Tuning an antibody Fv against a thioredoxin-like ferredoxin

The target was a thioredoxin-like [2Fe-2S] ferredoxin from Thermosipho. The site lay mostly on helices, where a hydrophobic patch sat among charged side chains, chiefly glutamates. All structures and binding effects described here were predicted by computation, and none is an experimental finding.

Target sequence: MNNLKKINVEICVGTACHLMGSNALVNMVETLSDEVKKHLNFKYSLCFGDCNKGHTPPIVRVNDTTYTSVTPEKLREIIFSCLEEIK

Starting design: VH: QVQLQHSGGGLEQPGGSLRISCAASGFTFRFSRFSWVRQAPGKGLQWVSTIWVVEADTHYADSVRGRFTVSRDTSKNMVYLQMNSLRVEDTALYYCVKGKGHLHFWGQGTLVTVSS VL: DIQMTQSPATLSVSPGETVTLSCRASQSIGNNLAWYRHKAGQAPMILVSGASTRQSGAPARFSGSGYGTEFTLTITSLQSEDFAVYYCLQYLNSRWTFGQGTKVEVK

A model of the two together, with the target as the first chain:
């Protein structure tokens, strides 16, 4: 059994998040090393409902935690923090 | 227990070079992010550089870009800051900082003095 | 780069008082802000991240708030170990900046 533990990364690509730069998040994830990528379940979503809470896009959900105002650097830090816990 | 042990430091002349080091233990080194933060005498904290270990991805403050190089050795769990073309304004206590979303675990620092 | 401006520069107060420190960003940083306490002779200690999330090991008397460009740290019932310099840090992108610091000193 060689199942790797996976980190679920869901990037909002709805209109507001796209206008605020969610594409840069997608590009950063695609540049991660294969060693990191093998631990990711990556998918897109159109809306998490967080725009109604006054939070700034882009919105990302990682393992059921929702993050706002996400930059590529912030997302990288979140992913690597999760990787440290996989051991 | 996250542990960060500083080494190196000391006195150097302007234009000289010095390497400072940070030995890390108590966590998975490969997926870590490390930063160098410095504090000049009587001044505030200043971010200097960052390295993501697994990617070897590096970032620098403008004041040190082209003169300083951050690097790591994954076999020794070491982070390095190579400081070239030193200036008097580089005099500071240099902290090694392990990230956890931000600058979370700080070493005790090592002093670098640049004077003629 | 994003400039971080802290106010006041110095605050003279008595133990047991409640104080509020301010940090302003030159552009919106969302909630990408952390607060540190830096006592002389020690490494800085993180108190708050995400503008309002108190960190493990930070005393309950510390609370942060703010979003965008305006942020505050409140210290209720100030203790002897709280006389120190406080820094805010923006971590929105890969080029991080600290504020210049607020010194909290005994009156």
């Amino acid at each position: 059994m060689n199942n790797l533990k996976k980190i679920n990364v869901e990037i909002c690509v709805g209109t507001a998040c796209h206008l605020m730069g969610s594409n840069a998040l997608v590009n950063m994830v695609e540049t991660l090393s294969d060693e990191v990528k093998k631990h990711l379940n990556f998918k897109y979503s159109l809306c998490f409902g967080d725009c109604n809470k006054g939070h700034t896009p882009p919105i990302v959900r990682v393992n059921d935690t929702t993050y706002t105002s996400v930059t590529p650097e912030k997302l990288r830090e979140i992913i690597f923090s999760c990787l440290e816990e996989i051991k | 227990q996250v542990q960060l042990q500083h080494s190196g430091g000391g006195l150097e002349q302007p234009g000289g070079s010095l390497r400072i080091s940070c030995a890390a233990s108590g966590f998975t080194f490969r997926f870590s992010r490390f930063s160098w933060v410095r504090q000049a005498p009587g001044k505030g904290l200043q971010w200097v550089s960052t390295i993501w270990v697994v990617e070897a991805d590096t970032h620098y403050a403008d004041s040190v870009r082209g003169r300083f190089t951050v690097s790591r050795d994954t076999s020794k769990n070491m982070v390095y800051l190579q400081m070239n073309s030193l200036r008097v304004e580089d005099t500071a206590l240099y902290y090694c900082v392990k990230g956890k979303g931000h600058l979370h675990f700080w070493g005790q620092g090592t002093l670098v003095t640049v004077s003629s | 780069d994003i400039q971080m401006t802290q106010s006041p520069a110095t605050l003279s107060v008595s133990p047991g008082e409640t104080v509020t420190l301010s940090c302003r960003a030159s552009q919106s940083i969302g909630n990408n802000l952390a607060w540190y306490r830096h006592k002389a002779g020690q490494a800085p200690m993180i108190l708050v991240s995400g503008a309002s999330t108190r960190q493990s090991g930070a005393p309950a008397r510390f609370s942060g708030s703010g979003y965008g460009t305006e942020f505050t740290l409140t210290i209720t019932s100030l203790q002897s170990e709280d006389f120190a310099v406080y820094y805010c840090l923006q971590y929105l992108n890969s080029r991080w900046t600290f504020g210049q610091g607020t010194k909290v000193e005994v009156k």

Residues were numbered sequentially along each chain, not by an antibody scheme. At the start, VH F31, W52, V54 and E55 covered the patch formed by target V36, F80 and L83. Around it, VH R30, R33, D57 and K98 formed salt bridges with target E35, E77, R76 and E84, respectively. Each step modified the current lead, initially the starting design.

Step 1 swapped R to G at position 33 and D to S at position 57 in VH, with G to R at position 30 and L to F at position 92 in VL. Predicted engagement with the target faded. The VH swaps removed the charges that had paired with target E77 and R76, whereas the old VL residues had made little or no contact. The variant could not be placed reliably, and no single swap could be blamed.

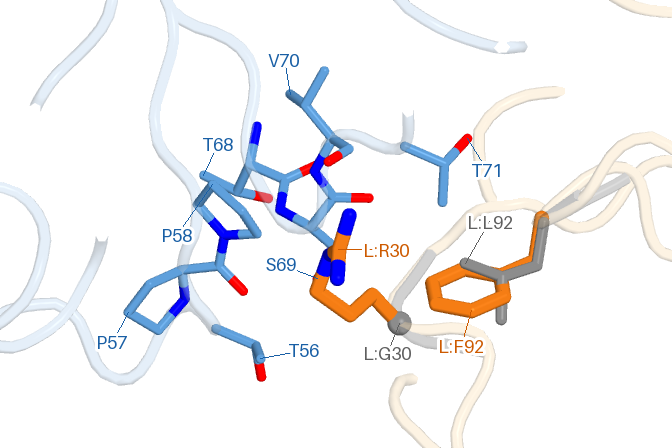
The swaps to VL R30 and F92 near target T56, S69 and T71, overlaid on the earlier pose, with old side chains gray, new ones orange and target residues blue. Only one of the repeated predictions is pictured each time, with dashes for its possible hydrogen bonds; the text follows the consensus of the predictions, so the two can differ.

Step 2 swapped E to K at position 55 and D to A at position 57 in VH. The pair was predicted to disfavor complex formation. VH E55 had hydrogen-bonded to target S33, and VH D57 had paired with target R76. No clear pose emerged, but losing both acids and adding a positive charge near that arginine was plausibly costly.

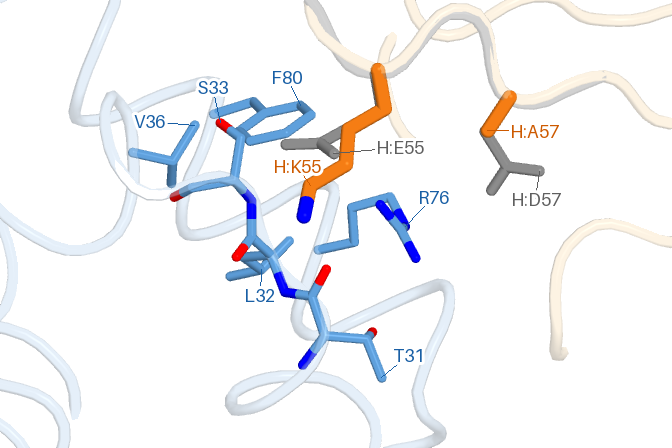
The swaps to VH K55 and A57, overlaid on the earlier pose, near target S33, R76 and F80.

Step 3 changed VH by F to Y at position 31, S to D at position 32, W to Q at position 52 and D to L at position 57. Versus the current lead, the variant was expected to bind worse. Its placement was uncertain. It gave up the tryptophan lying against target R76, E77 and F80, lost the acid paired with R76 and put another near target E84, any of which might have hurt.

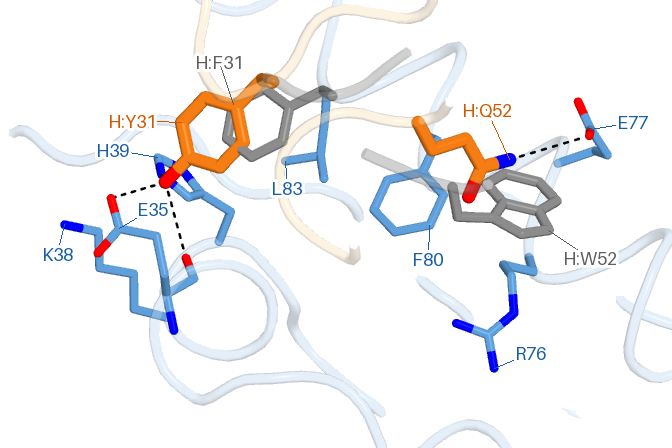
The swaps to VH Y31 and Q52, with target E35, R76, E77, F80 and L83.

Step 4 swapped R to K at position 33 of VH. Set against the current lead, its computed binding was superior, and the swap was kept. Lysine preserved the salt bridge to target E77. Elsewhere, VH T28 gained a hydrogen bond to the backbone of target E84, and VH K100 reached target S81 and E85, although VH E55 left target F80. The smaller cation may have let neighboring loops settle closer.

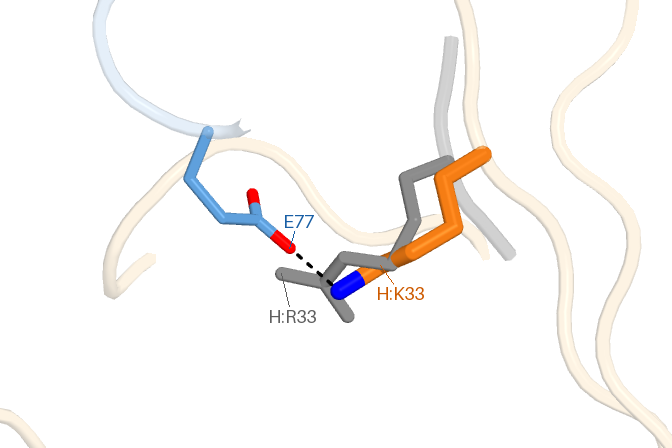
The swap from R to K at VH position 33, with target E77.

Step 5 swapped D to W at position 57 of VH and G to D at position 30 of VL. Modelled binding was judged better, and both swaps were carried forward. The old aspartate had engaged only target R76, whereas the broad indole ring lay across E73, R76, E77 and F80. Charged side chains have nonpolar stems, which can support an aromatic ring. The pose shifted, bringing VH E55 against target V36 and breaking the bridge from VH K33 to target E77. VL position 30 made no lasting contact before or after.

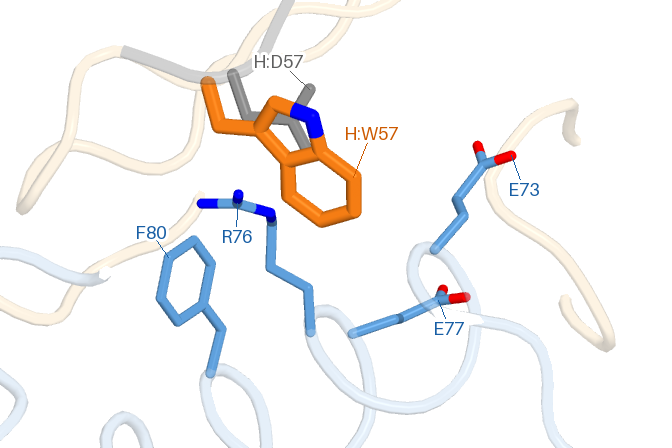
The swap to VH W57 beside target E73, R76, E77 and F80, with the old binder overlaid on the new pose.

Step 6 evaluated E to G at position 55 of VH, which greatly hurt predicted binding. In the current lead, this glutamate rested against target L32, S33, V36 and F80, hydrogen-bonded to the side chain and backbone of S33, and paired with R76. Glycine had no side chain for these jobs, and no dependable pose was found.

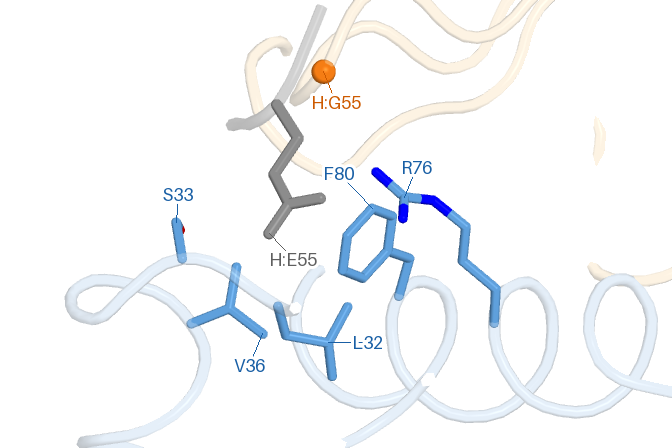
The swap to VH G55, with target L32, S33, V36, R76 and F80.

Step 7 swapped E to Y at position 55 of VH. Engagement was predicted to fade sharply, again without a settled pose. Tyrosine offered bulk and a hydroxyl but no charge, which suggested that the position needed glutamate's carboxylate and slender shape.

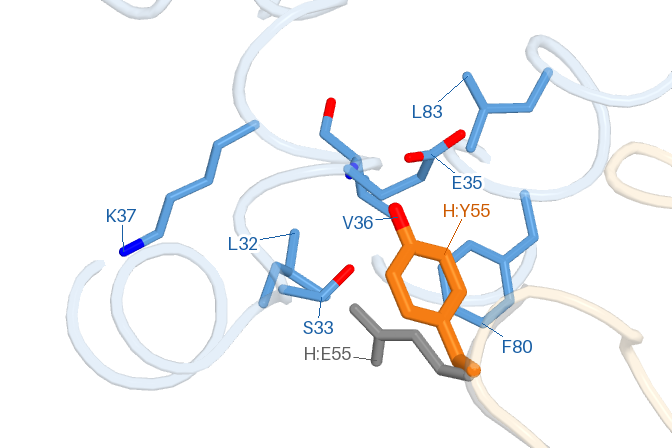
The swap to VH Y55, overlaid on the earlier pose, near target S33, V36 and F80.

Step 8 swapped R to Q at position 30 and G to N at position 101 in VH. Together they were expected to disfavor complex formation. Glutamine still touched target E35, but a hydrogen bond replaced the salt bridge, and VH F31 slipped off that glutamate. Asparagine lost the backbone hydrogen bond that glycine had made to target E84. Either swap could have been responsible.

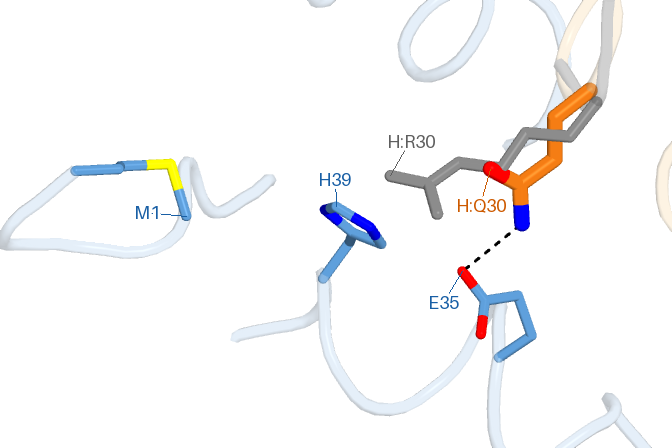
The swap to VH Q30, with target E35 and H39.

Step 9 swapped K to R at position 33 of VH and S to R at position 94 of VL. The variant was predicted to bind about as well as the current lead and was not adopted. VH R33 turned a glancing contact with target E84 into a salt bridge. VL R94 replaced a hydrogen bond to target E77 with a salt bridge and leaned on E73. The cost of removing water from these charges may have offset their attraction.

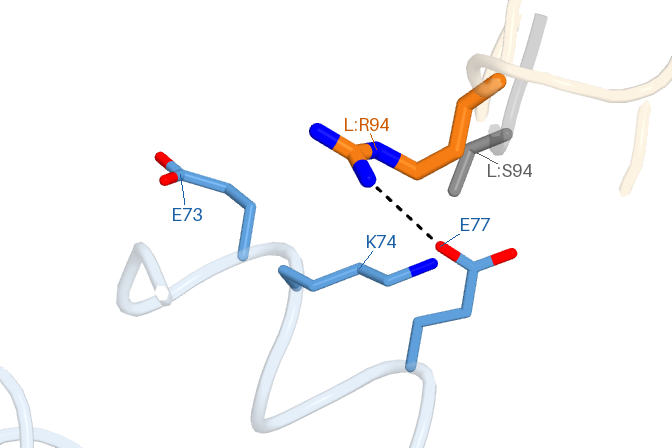
The swap to VL R94, with target E73, K74 and E77.

Step 10 swapped W to D at position 57 of VH. Set against the current lead, its computed binding was inferior. Aspartate recovered the salt bridge to target R76 but gave up contact with E73, E77 and F80, and the pose shifted. Because VL D30 remained, this reversal isolated the tryptophan's benefit and suggested that broad packing outweighed an ion pair here.

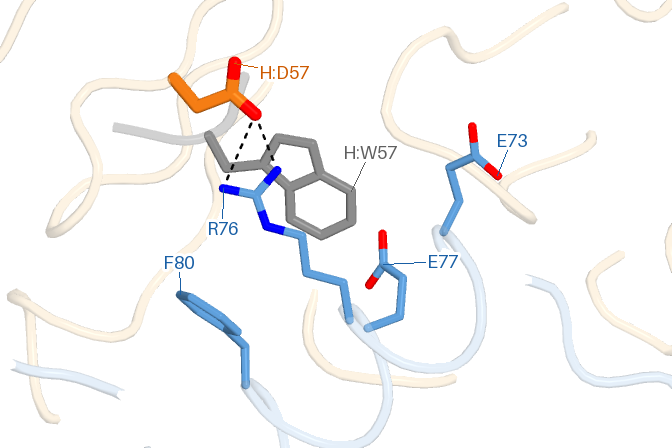
The swap to VH D57, with target E73, R76, E77 and F80.

Step 11 changed VH by F to N at position 31, V to D at position 54, E to H at position 55 and W to T at position 57. Modelled binding was judged far worse, and the complex had no well-defined arrangement. Polar residues replaced much of the hydrophobic cover over target V36, F80 and L83, while the glutamate holding S33 disappeared. These effects could not be separated.

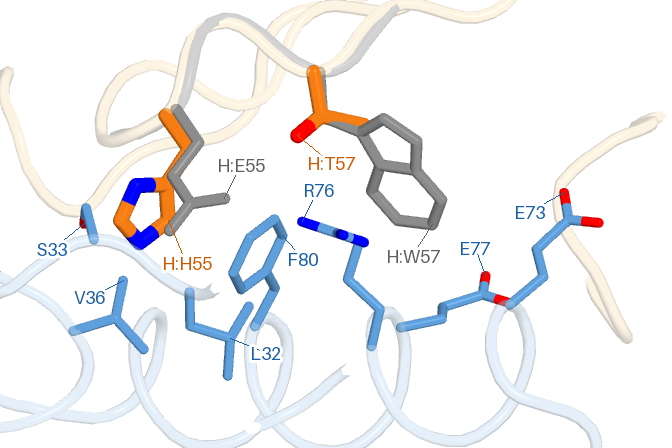
The swaps to VH H55 and T57, overlaid on the earlier pose, near target S33, V36, R76 and F80.

Step 12 evaluated W to H at position 52 of VH, which severely hurt predicted binding. Tryptophan had covered target F80 and S81, whereas histidine lay against R76 and hydrogen-bonded to it. The pose moved, and VH W57 lost target E73 and E77. The larger ring at position 52 probably helped position the whole loop.

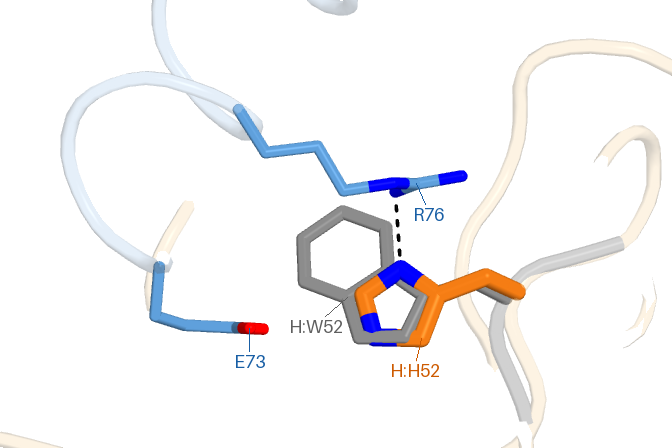
The swap to VH H52 near target E73 and R76, with the old binder overlaid on the new pose.

Step 13 swapped F to I at position 31 of VH. Predicted engagement weakened. Isoleucine kept contact with target L83 and reached K87, but lost E35 and H39. Hydrophobicity alone apparently did not replace the reach of a flat ring.

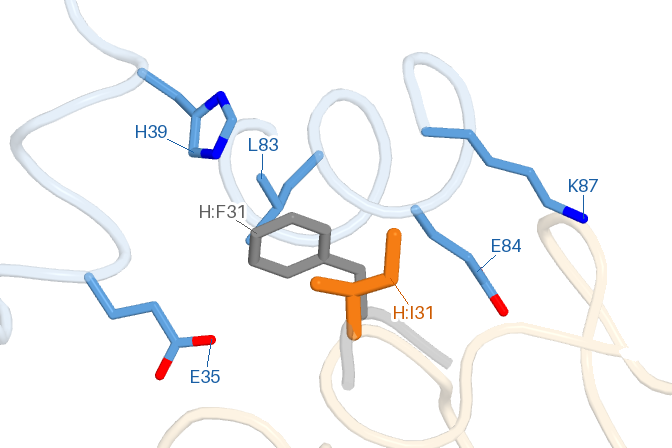
The swap to VH I31, with target E35, H39, L83 and K87.

Step 14 swapped W to D at position 57 and G to P at position 101 in VH. The pair was computed to disfavor complex formation. Aspartate again traded broad packing for a bridge to target R76 as the pose shifted. Proline touched target E77 but lost the backbone hydrogen bond to E84. Since the aspartate had been unfavorable alone, proline's own effect remained unclear.

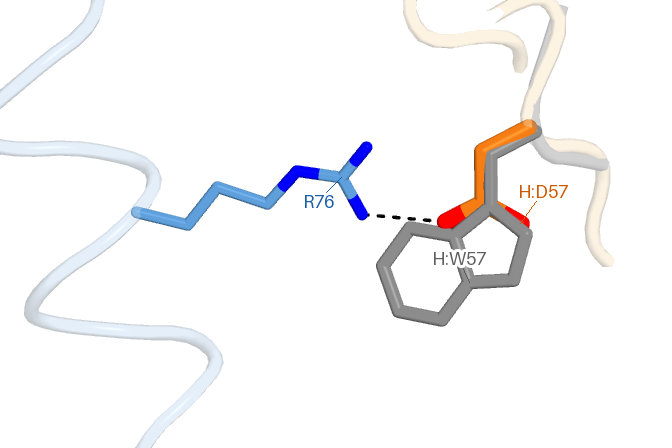
The swap to VH D57 beside target R76, with the old binder overlaid on the new pose.

Step 15 swapped S to G at position 32, G to D at position 99 and G to K at position 101 in VH, with I to V at position 29 in VL. Versus the current lead, the variant was predicted to bind better, and all the swaps were kept. VH G32 and D99 only grazed target E84, and VL V29 made no regular contact. VH K101 brushed target E85 and gave up the backbone bond to E84. VH H59 gained a hydrogen bond to target E73, but the contacts did not clearly explain the improvement.

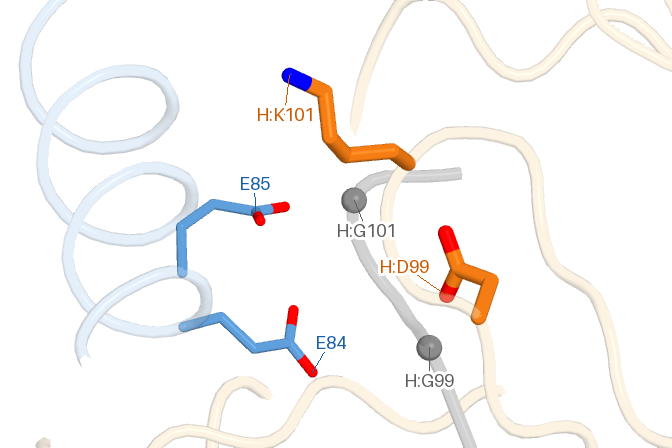
The swaps to VH D99 and K101, with target E84 and E85.

The design from step 15 was the best overall, with far better predicted binding than the start and a confidently modelled interface. It carried VH G32, K33, W57, D99 and K101, together with VL V29 and D30.

Final design: VH: QVQLQHSGGGLEQPGGSLRISCAASGFTFRFGKFSWVRQAPGKGLQWVSTIWVVEAWTHYADSVRGRFTVSRDTSKNMVYLQMNSLRVEDTALYYCVKDKKHLHFWGQGTLVTVSS VL: DIQMTQSPATLSVSPGETVTLSCRASQSVDNNLAWYRHKAGQAPMILVSGASTRQSGAPARFSGSGYGTEFTLTITSLQSEDFAVYYCLQYLNSRWTFGQGTKVEVK

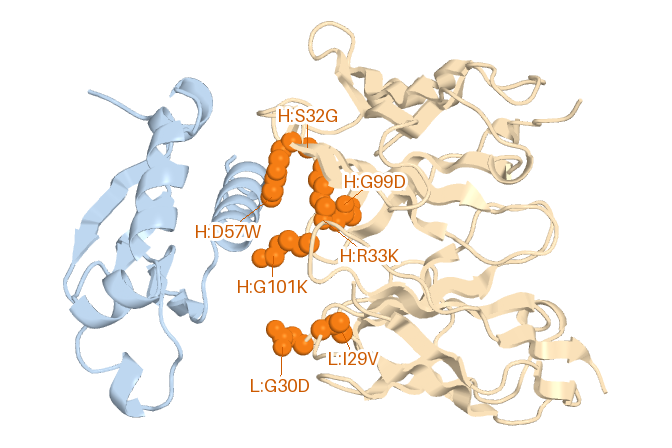
The final complex, with the target pale blue, the binder pale orange and side chains that differ from the start shown as orange spheres.

Against this target, the predictions favored an interface built on the second VH binding loop, with W52, V54, E55 and W57 gathered around target F80. Single swaps supported large aromatic rings at VH positions 52 and 57, glutamate at 55 to hold target S33 and R76, and phenylalanine at 31 beside target L83. At the rim, basic VH R30, K98 and K100 met target E35, E84 and E85, while VH H59 and VL S94 hydrogen-bonded to target E73 and E77. Lysine was preferred to arginine at VH position 33 when that swap was made alone. The predictions argued against shrinking the aromatic residues, replacing VH E55 or trading broad packing for a salt bridge.